Minibinder swaps against an Algoriphagus boritolerans MORN repeat variant

The starting design is a 68-residue minibinder that lays its third helix across the strands of its target, a MORN repeat variant from Algoriphagus boritolerans, possibly one domain of the full protein.

Target sequence: MTKILRFLLLFLTFGCVETKNSNYDAMEFVVELNEDGVIKGSGFKKNNKREGEWKFFVNDKLSSIIEYKGDLMNGKEIWFDRCSGRVIEEGENKLGKPSGPWYRYLYGELVSISNYEKDTFEIVYYNIKFKDANEIPPPPNIKNCD

Starting design: MIDFDFDAKKDKYSIKEGLELGKKYMDAYIKKYGLEDEFKNLSEDEKYRISLHFFKTLLIIKKELENQ

Predicted starting complex, target first:
Amino acid sequence: MTKILRFLLLFLTFGCVETKNSNYDAMEFVVELNEDGVIKGSGFKKNNKREGEWKFFVNDKLSSIIEYKGDLMNGKEIWFDRCSGRVIEEGENKLGKPSGPWYRYLYGELVSISNYEKDTFEIVYYNIKFKDANEIPPPPNIKNCD
Amino acid sequence: MIDFDFDAKKDKYSIKEGLELGKKYMDAYIKKYGLEDEFKNLSEDEKYRISLHFFKTLLIIKKELENQ
């Protein structure tokens, strides 16, 4: 017990002094797995918090790319149709909340632009092609790629 | 058609309002098309995004119907 504690203290002391003050190496690349051991997401962590660009996957298909700062969504957020690989929604976050314009696409066509401000949103553009009122397209991220 | 009991004439909506209405209509959509298995394993972030998507889609449809 005493020898194990001494090893841990020496290791921690050396790592803490050199790494914390000047080194970009404080960031660690992390792979997160689902219950079945399949990759769910990957990106960097700084001090055990998501930092920078993260990629998320469903059934080995890219589902989203989300930028983080200290575990908060901050910067770009992009969602993909996992079957076609087309962008289905994109915008930016600030302090974990959507901010500014957000673009939604369906079948490769622009459906709408929403503007987010102060915990509110407004649809500032929508594609008149989707005015046929009886059609609600399914969200592409949930369907299997047949 | 899904229920249109919300005010579509407003310019702005709170995110909370959009999420609450979006979840209501998402749940109705799942039931109508038998999509329970497809939705059961969604993350909270995915559910958040999809709920807002449902409300915004219905809002566009309802605005178009009322502006005819």

From helix 3, binder Arg49 and Lys56 form salt bridges with target Glu77 and Glu89, while binder Phe55, Leu59 and Ile60 cover target Phe121, Ile123 and Tyr126. Binder Tyr13 and Ile15 make backbone hydrogen bonds to target Phe121 and Asp119. Other parts of helices 1 and 2 meet the target's proline-rich tail, around Pro138 and Ile142.

All structures and changes in binding described here come from computation, not measurement. Each mutant is compared with the parent sequence, meaning the best design up to that point.

1. With K63E, the binder is predicted to bind the target far less readily, and the swap is dropped. Binder Lys63, on helix 3, only grazes target Tyr126, and glutamate makes no lasting contact. The charge reversal may matter, but so small a change in contacts does not explain the size of the loss.

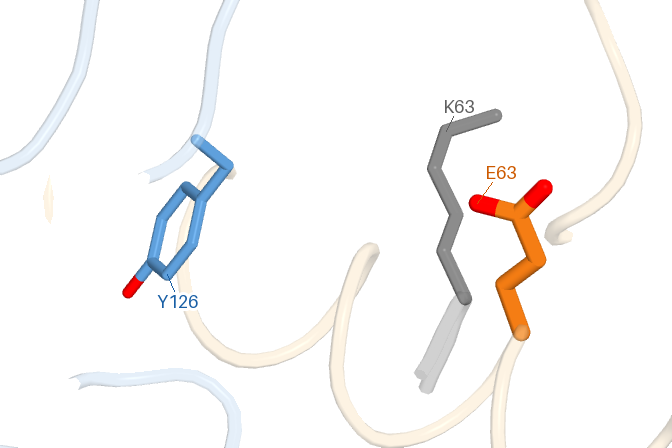
K63E beside target Tyr126, with the old side chain in gray, the new one in orange and target residues in blue. Dashes in these pictures mark polar contacts in a single prediction; some don't hold up in repeat predictions, and the text doesn't count them.

2. Should the binder carry D11L, its predicted affinity holds about steady, so the parent sequence stays. Binder Asp11 sits in a loop near the like charge of target Glu122. Leucine removes that repulsion and rests against Glu122, but binder Lys12 loses its own contact there, which may cancel any benefit.

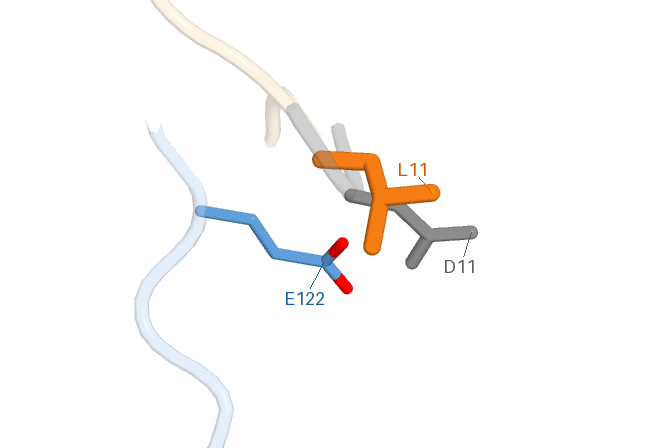
D11L next to target Glu122.

3. For the T57D+L59G mutant, binding is expected to decrease sharply, and neither swap is kept. On helix 3, Asp57 turns a marginal contact into a salt bridge with target Arg104 and adds a hydrogen bond to target Ser112. Gly59, however, gives up leucine's packing on target Ile123, and glycine tends to weaken a helix. The pose shifts, and binder Lys56 loses its hydrogen bond to target Tyr116. Either swap could be responsible.

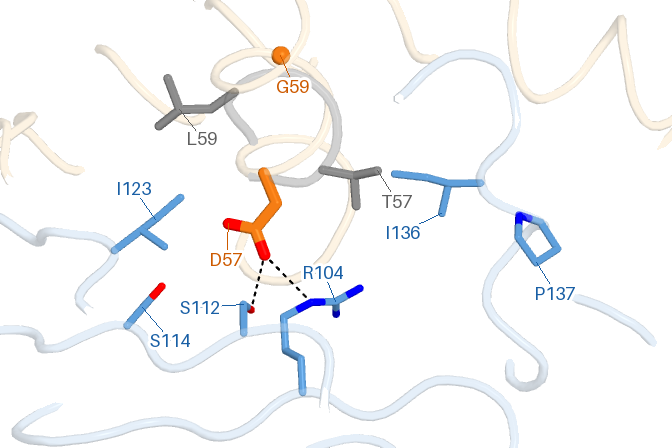
T57D+L59G with target Arg104, Ser112 and Ile123.

4. Given L42I, the binder is predicted to bind much as before, and the swap is not adopted. Binder Leu42, in the loop before helix 3, just reaches target Ile142, whereas isoleucine packs against it. Small additions elsewhere, such as binder Thr57 against target Ile136, bring no clear benefit either.

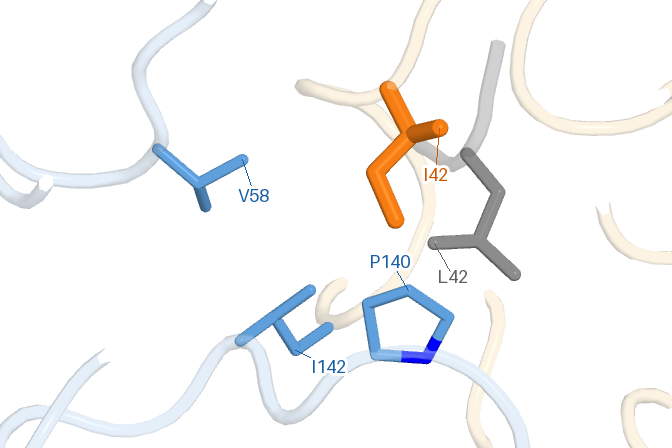
L42I near target Val58, Pro140 and Ile142.

5. If the binder carries D11L+I60D, its computed affinity falls steeply, and the pair is discarded. This mutant cannot be placed reliably on the target, so its contacts are unknown. Since D11L alone is about neutral, suspicion falls on Asp60, which puts a charge where isoleucine lay against target Ile123 and Tyr126.

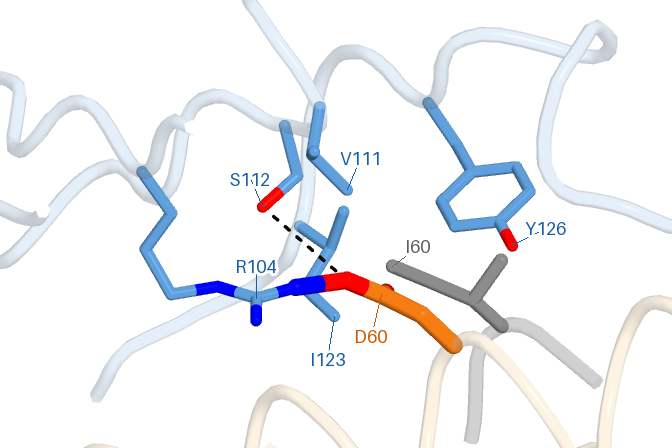
I60D with target Arg104, Ile123 and Tyr126.

6. With the F55M mutant, binding is expected to drop far below that of the parent sequence, which is retained. Both side chains reach from helix 3 to target Phe121, so the contact itself survives. A flat, rigid ring probably fits that aromatic partner better than flexible methionine does.

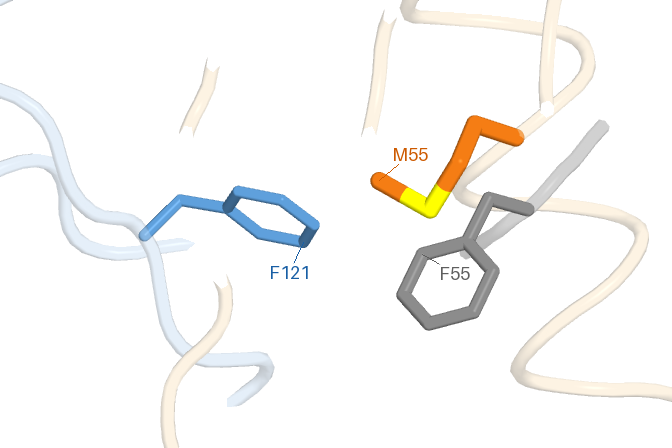
F55M against target Phe121.

7. Bearing E46G+I60Y, the binder is predicted to bind much less readily, and both swaps are left behind. Binder Glu46 lies against target Trp79 early in helix 3, and glycine all but loses that contact. Tyr60 still covers target Ile123 and Tyr126, as isoleucine did. Lost packing, a looser helix or the bulkier ring could each contribute.

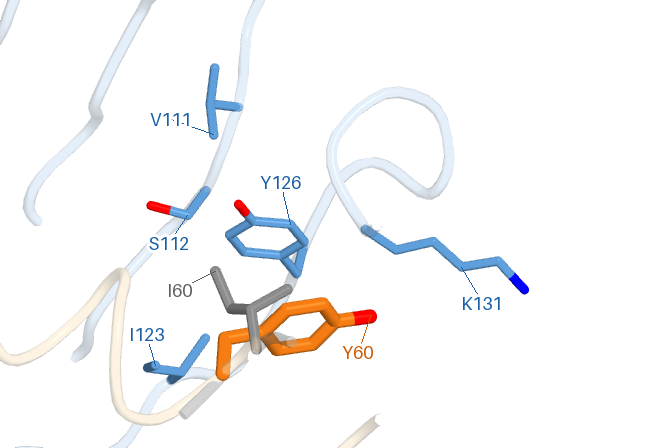
I60Y with target Ile123, Tyr126 and Lys131.

8. Should the binder carry I15A+L59I, its predicted affinity falls, and the parent sequence stands. On helix 1, Ala15 keeps the backbone hydrogen bond to target Asp119 but loses isoleucine's packing on target Pro98, Tyr116, Asp119 and Thr120. Ile59 touches target Phe121 as well as Ile123, while binder Ile60 slips off Ile123. The space left by alanine is a plausible cause, though the swaps are not tested apart.

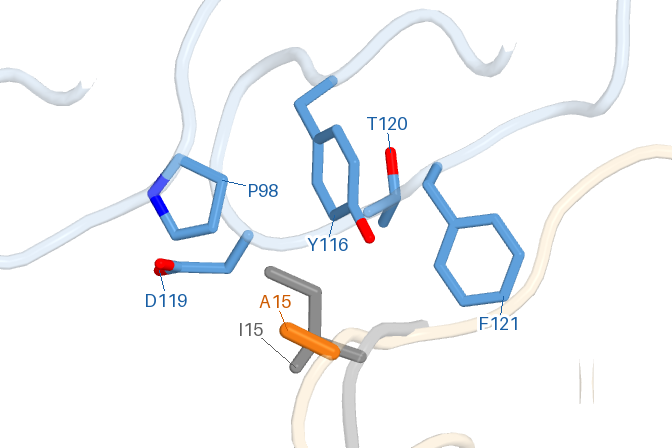
I15A with target Pro98, Tyr116, Asp119 and Thr120.

9. For the D11E mutant, binding is expected to increase greatly, and it becomes the parent sequence. Binder Asp11 sat close to target Glu122, while the longer glutamate only brushes Glu122 and Phe121. Farther away, binder Met26 and Ile30 settle on target Pro139 and Ile142. Extra reach may let the charge move aside, but removing the charge with leucine gave no gain, so the local contacts do not fully explain the result.

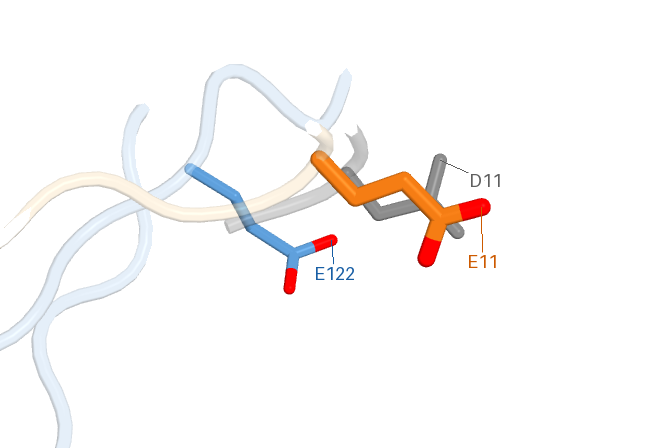
D11E next to target Glu122.

10. With S14F+H53D, the binder is predicted to bind far less readily, and the pair is set aside. In the loop before helix 1, Phe14 packs on target Thr120, which serine hardly reached. On helix 3, His53 made hydrogen bonds to target Glu89 and Arg104 and lay against target Pro140, whereas aspartate holds only Arg104, through a salt bridge and packing. The pose shifts, and binder Met26 and Tyr29 lose contacts with the target's tail. An acid near Glu89 may be unfavorable, though Phe14 could share the blame.

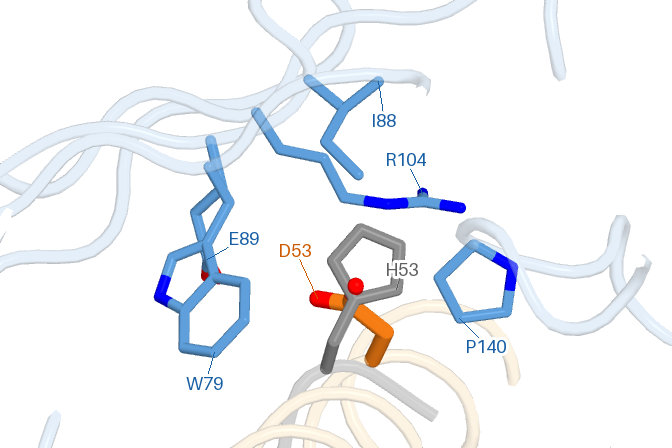
H53D with target Glu89, Arg104 and Pro140.

11. If the binder carries Y29K, its computed affinity stays about level, and the swap is not kept. Binder Tyr29, on helix 1, lies against target Pro138 and Pro139. Lysine instead packs on target Ile136 and hydrogen bonds to its backbone, while binder Tyr33 takes up Pro138. One hold on the tail seems to substitute for another.

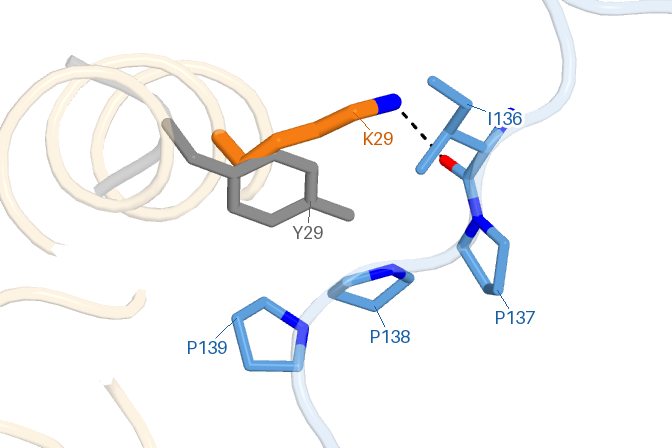
Y29K along target Ile136, Pro138 and Pro139.

12. In the R49V mutant, binding is expected to decrease sharply, so arginine stays. Binder Arg49 reaches from helix 3 to pack on target Trp79 and Glu77, forming a salt bridge with the latter. Valine is short and uncharged and scarcely meets either, and some contacts with the target's tail also disappear. The site appears to need arginine's length, its charge or both.

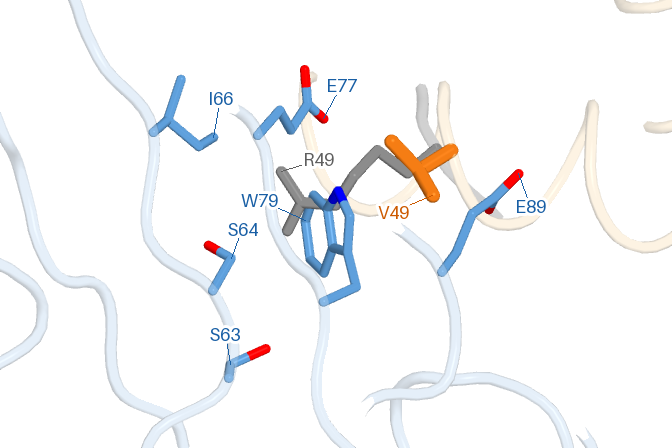
R49V with target Glu77 and Trp79.

13. Given Y13V, the binder is predicted to bind less readily, and the swap is dropped. Valine preserves both this loop residue's backbone hydrogen bond to target Phe121 and its packing there. The smaller side chain probably covers the ring less well, and binder Phe4 and Ile30 also lose touch with target Ile136 and Ile142.

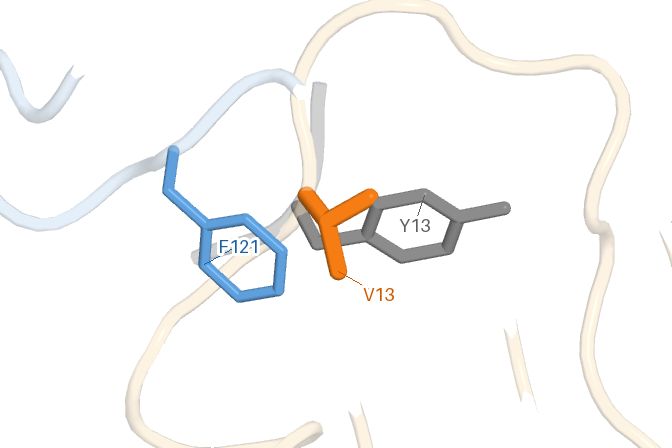
Y13V against target Phe121.

14. Should the binder carry F39Y+H53R, its predicted affinity rises, and both swaps enter the parent sequence. On helix 2, Tyr39 largely withdraws from target Ile142, where phenylalanine packed. Arg53 replaces histidine's hydrogen bonds with a salt bridge to target Glu89 and packs on target Trp79, despite lying near the like charge of target Arg104. Binder Asp45 and Glu46 gain contacts with target Tyr68 and Phe56, and binder Arg49 adds a hydrogen bond to target Asn93. Arginine suits an acid flanked by an aromatic ring, but neither swap is tested alone, so the credit belongs to the pair.

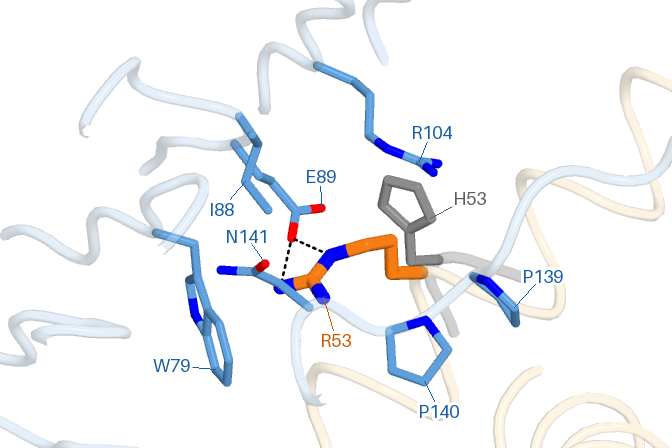
H53R with target Trp79, Glu89 and Arg104.

15. For the F4Y mutant, binding is expected to stay about level with the parent sequence, which is unchanged. Neither ring makes a lasting target contact from this loop near the binder's N-terminus, so the added hydroxyl probably has little to act on.

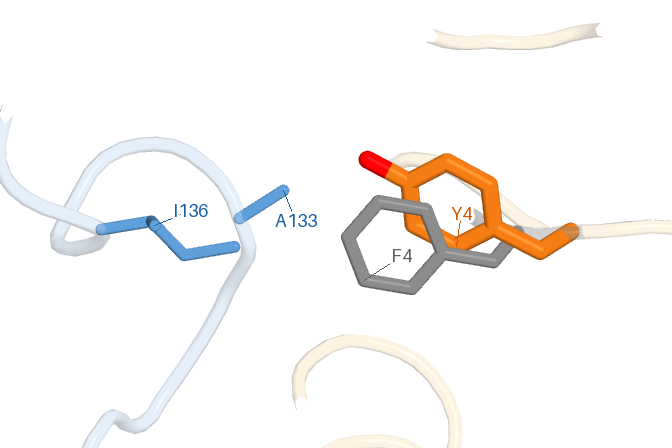
F4Y with target Ala133 and Ile136.

16. With E11D+I60A, the binder is predicted to bind far less readily, and neither swap is retained. Here binder Glu11 starts near the like charge of target Glu122, and aspartate makes only glancing contact. Ala60 still touches target Ile123 and Tyr126 but no longer reaches target Ile128. Binder Asp45, Glu46 and Tyr48 also lose packing, although Glu46 finds new polar partners. Undoing the earlier D11E gain and shrinking a hydrophobic side chain may both be costly.

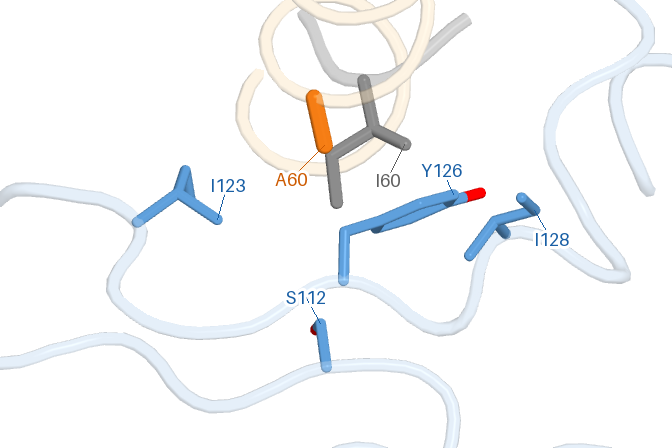
I60A with target Ile123, Tyr126 and Ile128.

17. If the binder carries L52A, its computed affinity falls, so leucine stays. Binder Leu52, on helix 3, only skims target Tyr116 and Phe121, and alanine loses even that. Binder Asp45 also lets go of target Tyr68 and Met73, which suggests that leucine helps to seat the helix.

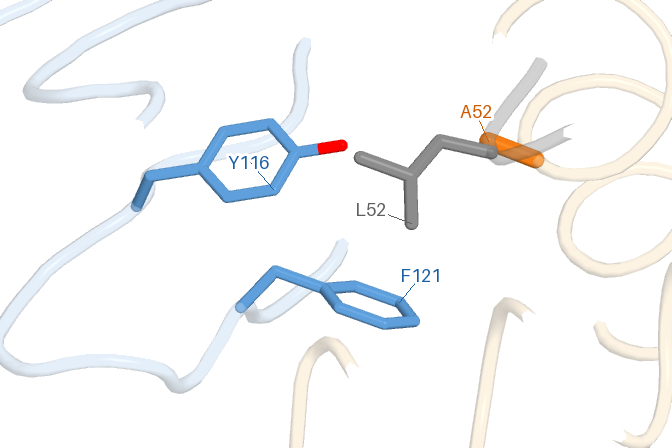
L52A near target Tyr116 and Phe121.

18. In the L35I mutant, binding is expected to match that of the parent sequence closely, and the swap is not adopted. From helix 2, binder Leu35 packs on target Ile142 and Lys143, while isoleucine packs on target Pro139 and Ile142. This stretch of the tail seems to accept either hydrophobic shape.

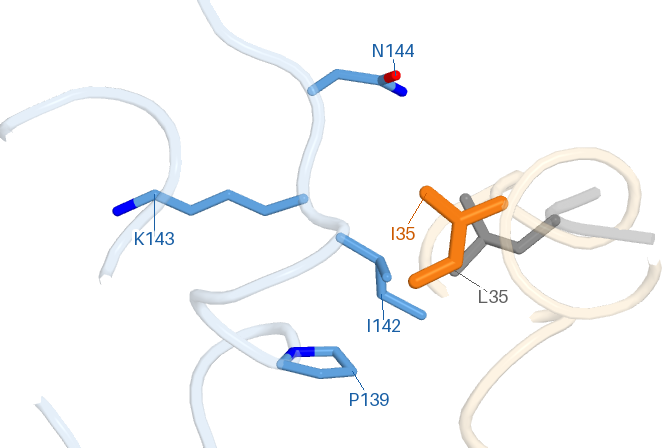
L35I with target Pro139, Ile142 and Lys143.

The best design overall is mutant 14, which carries D11E+F39Y+H53R. Its interface is modelled with confidence, and it is predicted to bind far better than the starting design.

Final design: MIDFDFDAKKEKYSIKEGLELGKKYMDAYIKKYGLEDEYKNLSEDEKYRISLRFFKTLLIIKKELENQ

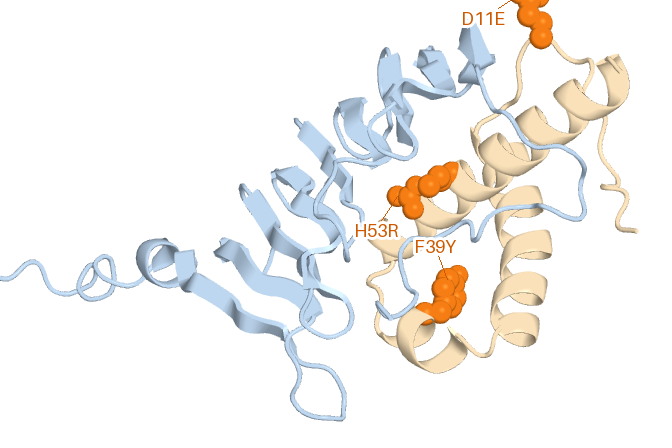
The whole final complex, with the target in pale blue, the binder in pale orange and the side chains that differ from the start as orange spheres.

The predictions favor a binder whose third helix presents long, basic side chains to the target's acidic and aromatic patch. Binder Arg49 pairs with target Glu77 and lies on Trp79, while binder Lys56 and Arg53 pair with target Glu89, the support for Arg53 coming together with Tyr39. Beside this patch, they favor aromatic rings at binder positions 13 and 55 against target Phe121, and leucine at 52. Full-sized aliphatic residues at binder positions 15, 59 and 60 also appear preferred, facing target Pro98, Tyr116, Ile123 and Tyr126, though that evidence comes from paired swaps. The backbone hydrogen bonds to target Asp119 and Phe121 persist in the final design. Glutamate at binder position 11 and lysine at 63 are favored for reasons the contacts leave unclear, while positions 4, 29, 35 and 42 tolerate the swaps tried.

The predictions argue against shrinking the packing side chains, and against glycine or new acidic residues in helix 3, although most of those swaps come in pairs. They give no support to gaining a salt bridge with target Arg104 while giving up the binder's existing hold on target Glu89 or Ile123.